Nanobody mutations against a Clostridium DUF1659 protein

The starting design is a nanobody modelled against a DUF1659 domain-containing protein from Clostridium. Structures and binding effects alike are computed, with no experimental measurements behind them.

Target: MAVIKNLRTKSLIVEMESGVDKNGKTTFRKKTFSNIKLDATDESIYAVANAISKILAPETNEYLLDELSVLSKSE

Starting nanobody: DVQLVESGGGVVQPGGSLRLSCVASGYTGSFGIQGWYRQAPGKEREKVAHIGRSGHTYYADSAKGRFTISRDESKNTVYLQMNSLRPEDTAAYYCRATAYDTRVLYWGQGTLVTVSS

A model of the two together, with the target as the first chain:
């Protein structure tokens, strides 16, 4: 029995620093960009994240790639 | 104890260059956003540059094209390369870093940069 993984969706998440709370800890917020083409390369997704960060959120900390896949049995 | 220690400040003529270093000690985790701020006499502290965990960089308008932030994770060090320095760049320069896991914010004690004409 072999289990296969098939990618269903990709989303880009841009994490941004939004301030400092009363306990001295930084706070973050996330912006999600859904419906990334499944064949998009990591390099192209990173370049898009950089472009978004320059326009929308100069306090950008992290780019996350959210991938959802189906697990199934192969024949 | 987490400590950020800046170095590399000094006196330089206009048009000169300096490289600031910020070494972190006492922390074994990774940092989130790391950056450089400065405060000139009689002025409020202002952001100069930062670098995010994914490598995104930001520069204030006053620094764009002249300053470059970078980091060497193996040495727990963040750098600010300052080129084409001007008298208005004279200030105390402070390192700022967020601990990624705890989100606690840390500041260094500062290093003085003087650009004299």
């Amino acid at each position: 029995m072999a289990v296969i993984k098939n990618l269903r969706t990709k989303s880009l998440i841009v994490e941004m620093e939004s301030g400092v709370d009363k306990n001295g800890k930084t706070t973050f917020r996330k912006k999600t960009f859904s419906n990334i083409k499944l064949d998009a390369t990591d390099e192209s997704i990173y370049a898009v994240a950089n472009a978004i960060s320059k326009i929308l959120a100069p306090e950008t900390n992290e780019y996350l790639l959210d991938e959802l896949s189906v697990l199934s049995k192969s024949e | 104890d987490v400590q950020l220690v800046e170095s590399g400040g000094g006196v330089v003529q206009p048009g000169g260059s300096l490289r600031l270093s910020c070494v972190a000690s006492g922390y074994t985790g990774s940092f989130g956003i790391q950056g450089w701020y400065r405060q000139a006499p009689g002025k409020e502290r202002e952001k100069v540059a930062h670098i995010g965990r994914s490598g995104h960089t930001y520069y204030a308008d006053s620094a764009k094209g002249r300053f470059t932030i970078s980091r060497d994770e193996s040495k727990n060090t963040v750098y600010l390369q300052m080129n084409s320095l001007r008298p208005e760049d004279t200030a105390a320069y402070y390192c700022r870093a967020t601990a990624y896991d705890t989100r606690v914010l840390y500041w260094g004690q500062g290093t003085l940069v003087t650009v004299s004409s």

Numbering runs sequentially along each chain, not by an antibody scheme. CDR1 and CDR2 meet the target's strand at Asn61 to Tyr63, the preceding loop and a nearby helix. CDR3 pairs backbone to backbone with target Gly24 and Thr26. Binder Lys47 and Arg96 form salt bridges with target Glu59 and Glu17, respectively. Each variant is compared with the parent sequence, the best design so far.

Q: What does I33P + R53Y + R103Q do? Ile33 touches target Glu17 and Asn61, Arg53 salt-bridges target Glu62, and Arg103 meets target Thr26 and Phe28.

A: Predicted affinity rises, and this becomes the parent sequence. Pro33 loses a backbone hydrogen bond to target Asn61 but reaches Phe28. Tyr53 gives up the salt bridge while retaining backbone bonds to Asn61, and Gln103 still pairs with Thr26. Added packing and proline's rigidity may outweigh the losses.

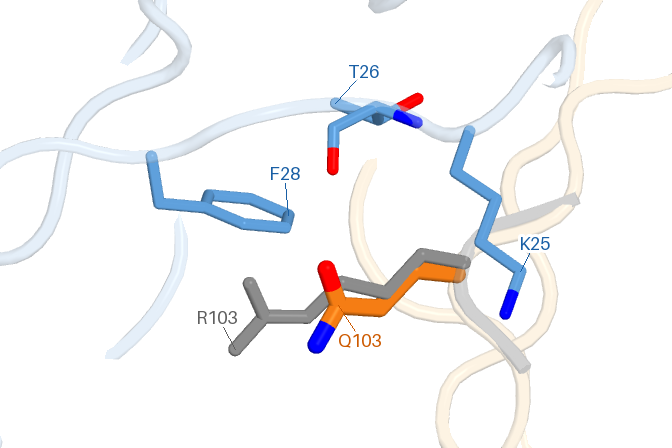
R103Q near target Lys25, Thr26 and Phe28, with the old side chain gray, the new one orange and target residues blue. In every panel, a dashed line is a polar contact in that particular model; the description keeps to bonds found in a majority of the models.

Q: How does R96W + T102I fare? Arg96 pairs with target Glu17, while Thr102 grazes target Lys25.

A: Computed binding goes down sharply, and no reliable pose emerges. Tryptophan cannot replace arginine's positive charge, a plausible cause.

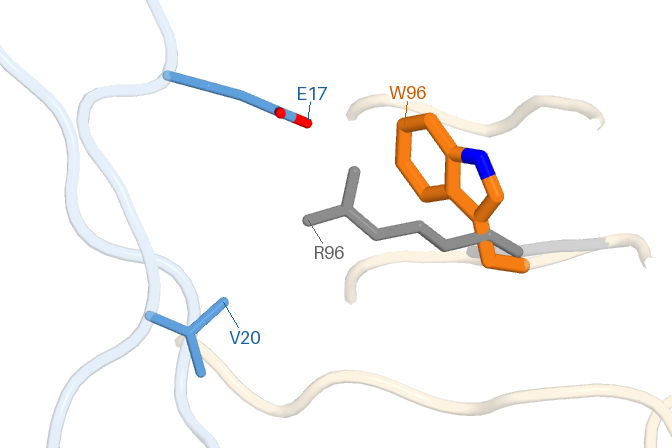
R96W overlaid on the parent pose, near target Glu17 and Val20.

Q: What about G32P + Y53F + S54R? Gly32 brushes target Asn61, Tyr53 bonds to it, and Ser54 hydrogen-bonds with target Tyr46, Asn61 and Tyr63.

A: The variant is predicted to bind far worse, with its placement uncertain. Arginine may not fit serine's niche, and proline may distort CDR1.

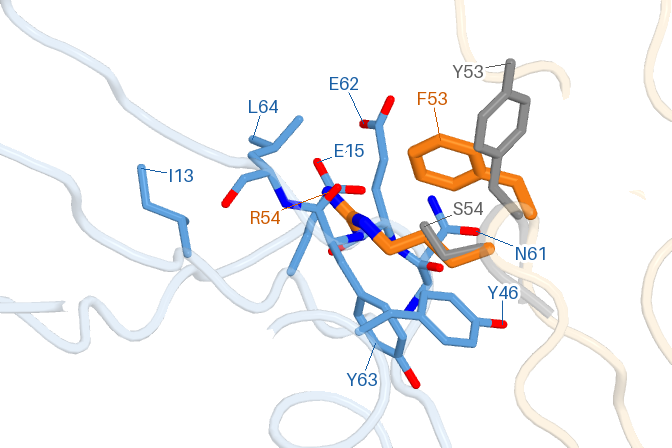
S54R and Y53F overlaid on the parent pose, near target Tyr46, Asn61 and Tyr63.

Q: What follows from G32Y + G52F + S54N? Both glycines lightly touch target Asn61, beside Ser54's hydrogen bonds.

A: Predicted affinity falls steeply, leaving no trustworthy pose. Aromatic rings in place of glycines probably crowd the closely apposed backbones.

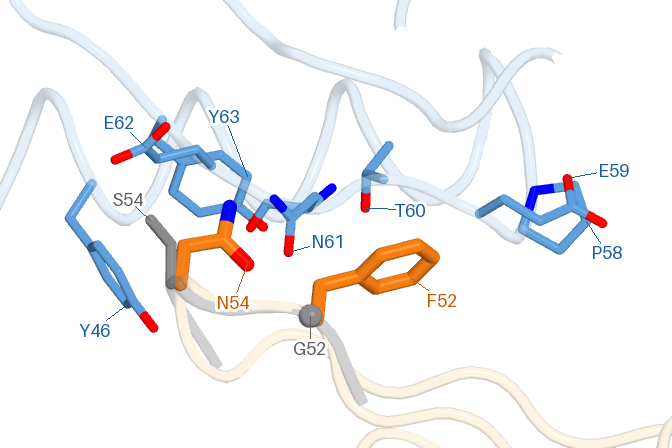
S54N and G52F overlaid on the parent pose, near target Thr60, Asn61 and Tyr63.

Q: And S54K + G55Y + H56Y? Ser54 bonds to target Tyr46, Gly55 skims it, and His56 lies against the target helix at Ser53 and Lys54.

A: These are predicted to impair binding severely, and the model finds no convincing arrangement. Space beside target Tyr46 may be too tight.

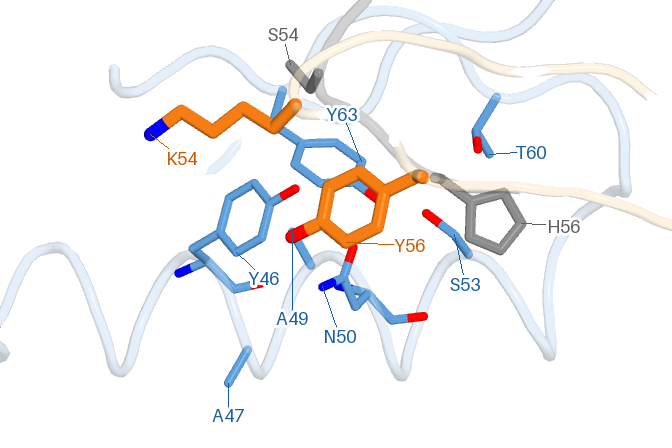
H56Y and S54K overlaid on the parent pose, near target Tyr46, Asn50 and Ser53.

Q: What happens with H50Y + H56Y? His50 touches target Glu59 and bonds to the Thr60 backbone, while His56 rests on the helix.

A: Computed binding goes up, and both mutations are carried forward. Tyr50 keeps histidine's contacts, and Tyr56 extends to target Asn50. The larger rings probably cover more surface. H56Y also appeared in the previous variant, which points to its companions as the trouble there.

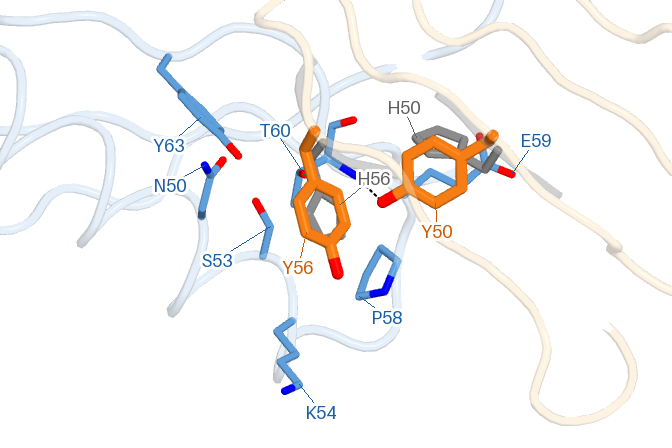
H56Y and H50Y near target Asn50, Ser53, Glu59 and Thr60.

Q: What is the effect of P33I + Y53F? Pro33 contacts target Glu17, Phe28 and Asn61, and Tyr53 lies along target Asn61 and Glu62.

A: Predicted affinity is essentially unchanged, so the parent sequence stays. Ile33 shifts toward target Glu59 and Thr60 and regains its backbone bond to Asn61. Phe53 preserves tyrosine's contacts, suggesting that the hydroxyl is dispensable.

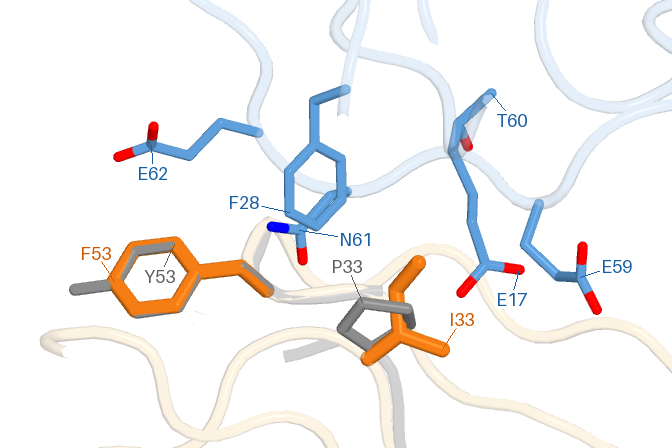
P33I and Y53F near target Phe28, Asn61 and Glu62.

Q: How does Y50H + G52S + Y100W compare? Tyr50 bonds to target Thr60, Gly52 barely reaches Thr60 and Asn61, and Tyr100 bonds to target Glu62.

A: Computed binding drops substantially. His50 loses the Thr60 bond, and Trp100 keeps its Glu62 bond but not the packing. Ser52 bonds to the Asn61 backbone, while Tyr53 loses its backbone pairing there. The new hydrogen bond evidently cannot offset the other changes.

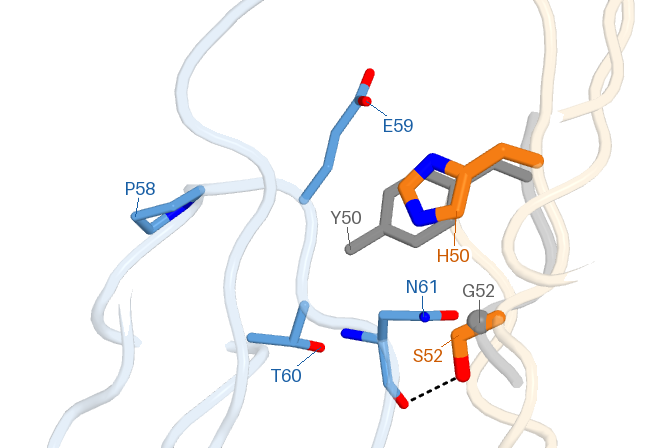
Y50H and G52S near target Glu59, Thr60 and Asn61.

Q: What comes of Y50H + Y53R + Q103R? These residues touch target Glu59 and Thr60, Asn61 and Glu62, and Thr26 and Phe28, respectively.

A: Computed binding holds about level, and the parent sequence remains. His50 loses the Thr60 bond, Arg53 makes no stable contact, and binder Lys47 and Ser54 lose some interactions. Arg103 gains a salt bridge to target Glu15, which may compensate.

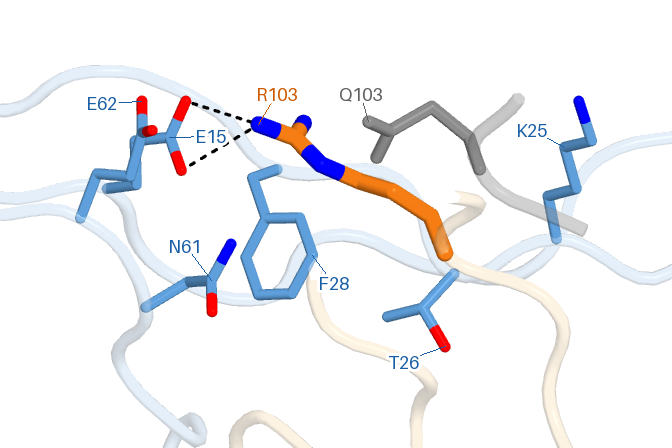
Q103R near target Glu15, Thr26 and Phe28.

Q: What does Y50H + Y56H + V104Q bring? The tyrosines cover the target's loop and helix, and Val104 packs against target Lys25.

A: It is predicted to bind much worse. His56 leaves target Asn50 and Lys54 and bonds to Thr60, which His50 releases. Gln104 trades Lys25 packing for a bond to the target Gly24 backbone. Polar contacts may be poor substitutes for the lost packing.

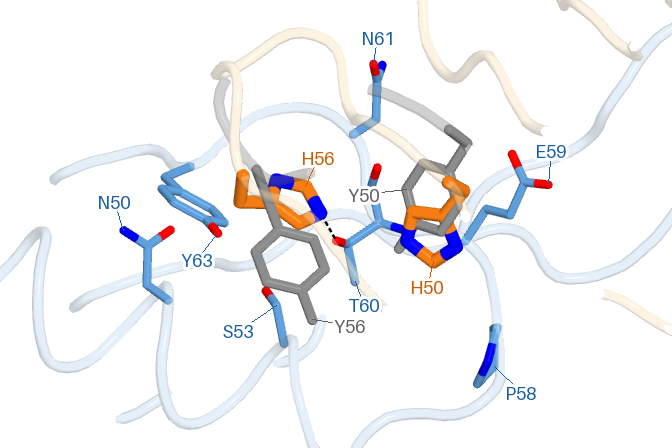
Y56H and Y50H near target Asn50, Ser53 and Thr60.

Q: What about P33S + Y53H + L105Y? Pro33 and Tyr53 both touch target Asn61, and Leu105 pairs with the target Gly24 backbone.

A: Predicted affinity falls heavily, and the pose is unreliable. More polar side chains may weaken packing around Asn61, though L105Y could also be responsible.

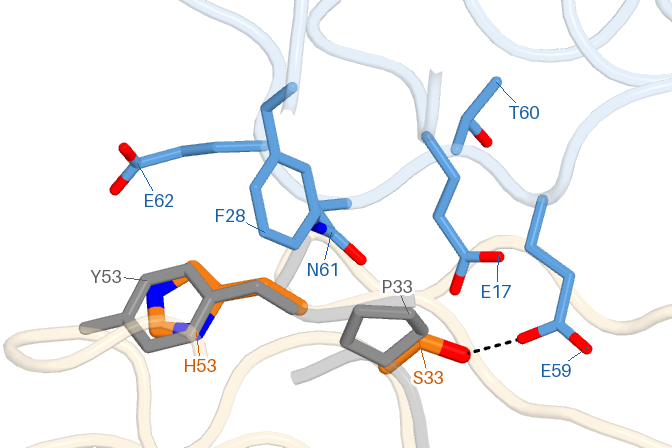
P33S and Y53H near target Glu17, Phe28 and Asn61.

Q: How does S54D + R96K + V104P do? Ser54 sits by target Glu62 and Tyr63, Arg96 now bridges target Glu17 and Glu59, and Val104 touches target Lys25.

A: Computed binding plunges, with no dependable pose. Aspartate may fit serine's niche poorly, lysine lacks arginine's broad bonding group, and proline may disturb CDR3's backbone pairing.

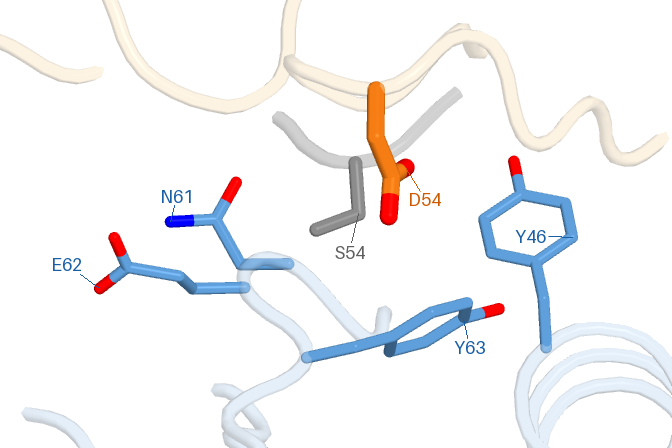
S54D overlaid on the parent pose, near target Tyr46, Glu62 and Tyr63.

Q: What results from G52A + Y58N + V104M? Gly52 skims target Thr60 and Asn61, Tyr58 has no persistent contact in this parent, and Val104 meets target Lys25.

A: The combination is predicted to improve binding and becomes the parent sequence. Ala52 packs against target Asn61, Asn58 hydrogen-bonds to Glu59, and Met104 spans Gly24 and Lys25. Ser54 shifts a hydrogen bond from the Tyr63 backbone to that of Asn61, and Tyr53 loses its backbone pairing. The new side chains probably fill small gaps, but their contributions cannot be separated.

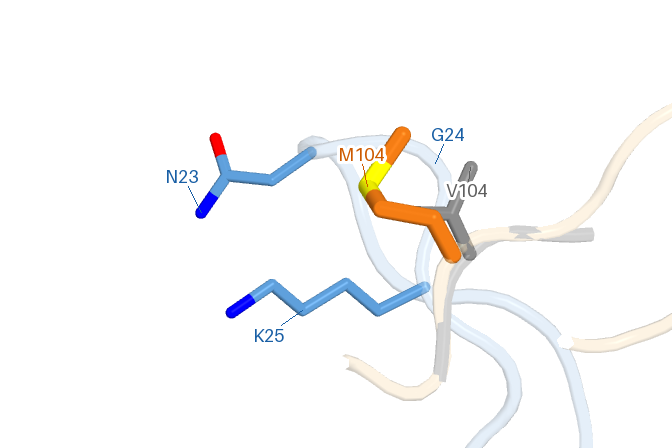
V104M near target Asn23, Gly24 and Lys25.

Q: And Y53F + Y56W + T102L? Tyr53 contacts target Asn61, Tyr56 packs on the helix and bonds to the target Lys54 backbone, and Thr102 grazes target Lys25.

A: Predicted affinity falls a long way, and no pose is convincing. Phe53 was tolerated earlier, so suspicion rests on bulky Trp56 or on Leu102.

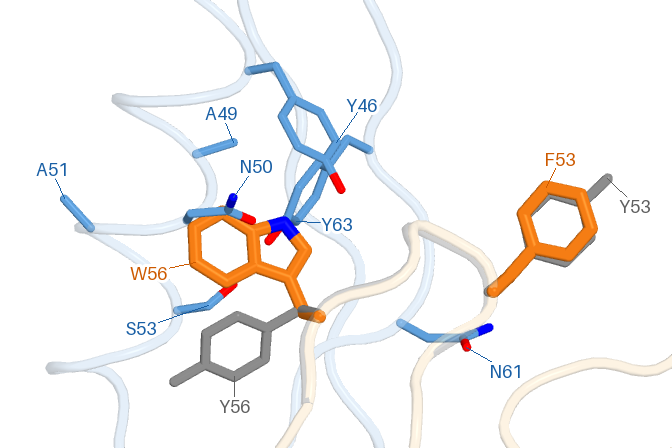
Y56W and Y53F overlaid on the parent pose, near target Asn50, Ser53 and Asn61.

Q: What does P33A + Y50N + Y53N change? The original side chains pack around target Glu17, Phe28 and Glu59 to Asn61.

A: The variant is predicted to bind far worse and cannot be placed reliably. Every replacement is smaller, which likely strips packing from the heart of the interface.

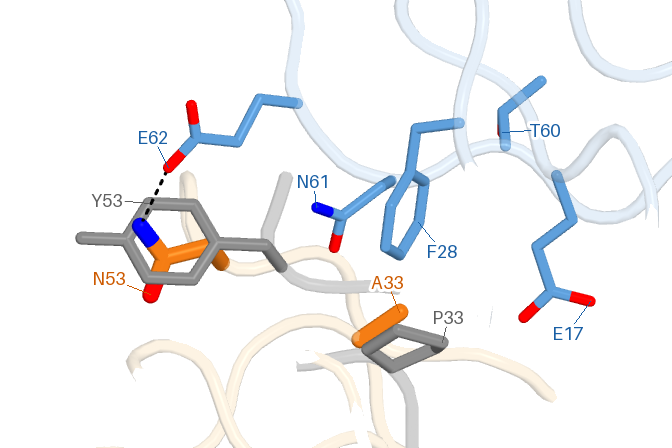
Y53N and P33A near target Glu17, Phe28 and Asn61.

Q: What happens with S54F + G55Y + Y100K? Ser54 and Gly55 sit by target Tyr46, and Tyr100 bonds to target Glu62.

A: Computed binding goes down drastically, without a credible pose. Lysine could complement Glu62, but aromatic rings probably overfill the CDR2 turn.

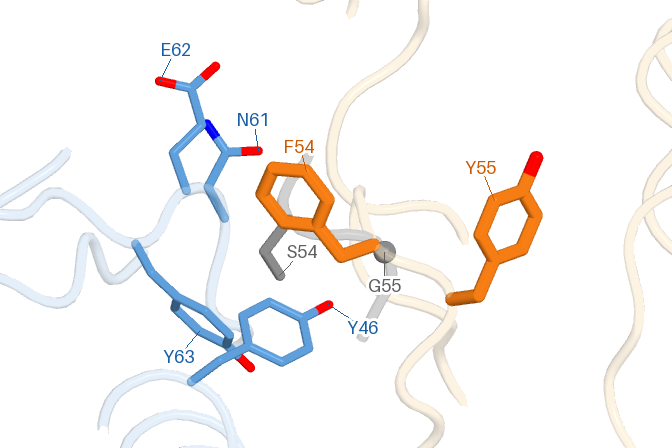
S54F and G55Y overlaid on the parent pose, near target Tyr46 and Tyr63.

Q: How does P33I + Y50H fare? Pro33 reaches target Phe28, and Tyr50 both packs against and bonds to target Thr60.

A: Predicted affinity falls. Ile33 recovers its backbone bond to target Asn61 but misses Phe28, and His50 retains only Glu59. Because Ile33 was tolerated before, losing Tyr50 seems the likelier cause, though the backgrounds differ.

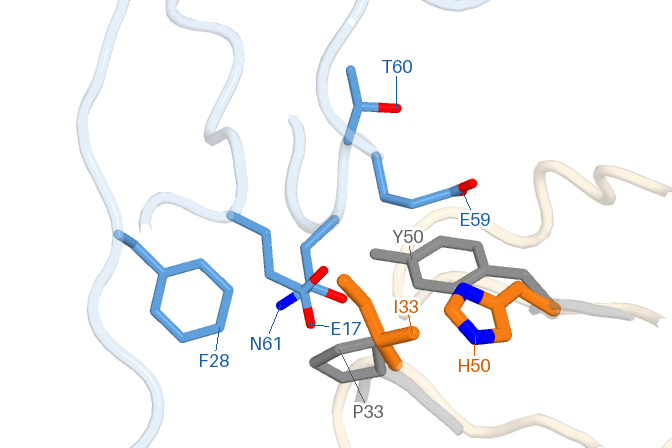
P33I and Y50H near target Phe28, Glu59 and Thr60.

Q: What about Y50H + A52G + Y56T? These residues contact target Glu59 and Thr60, Asn61, and the helix, respectively.

A: They are predicted to impair binding greatly, and the pose is uncertain. Shrinking them together probably leaves CDR2 too little contact surface.

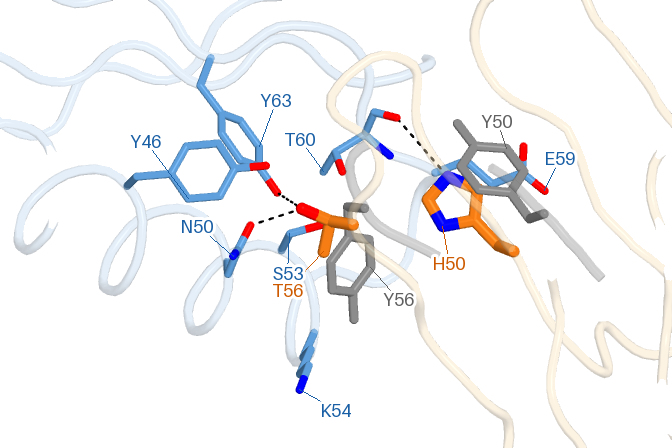
Y56T and Y50H near target Asn50, Ser53 and Thr60.

The best design overall carries I33P + H50Y + G52A + R53Y + H56Y + Y58N + R103Q + V104M. It is predicted to bind far better than the start, with moderate confidence in its interface.

Final nanobody: DVQLVESGGGVVQPGGSLRLSCVASGYTGSFGPQGWYRQAPGKEREKVAYIAYSGYTNYADSAKGRFTISRDESKNTVYLQMNSLRPEDTAAYYCRATAYDTQMLYWGQGTLVTVSS

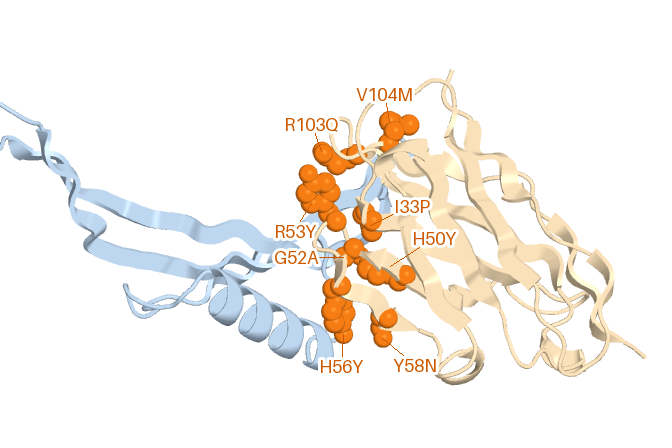
The final complex, with the target pale blue, the binder pale orange and side chains that differ from the start as orange spheres.

The predictions favor a binder that surrounds target Asn61, with proline or isoleucine at 33, alanine at 52, an aromatic ring at 53 and serine at 54. They favor tyrosines at 50 and 56 against the target's loop and helix. The target's acidic residues suit binder Lys47 and Asn58 at Glu59, Arg96 at Glu17, and Tyr100 at Glu62. CDR3 is best kept paired with target Gly24 and Thr26, with methionine at 104 covering Lys25.

The predictions argue against replacing Ser54 or Arg96, putting bulk at 32, 52 or 55, and shrinking the CDR2 tyrosines together. Since every variant combines mutations, these preferences for individual positions remain inferences.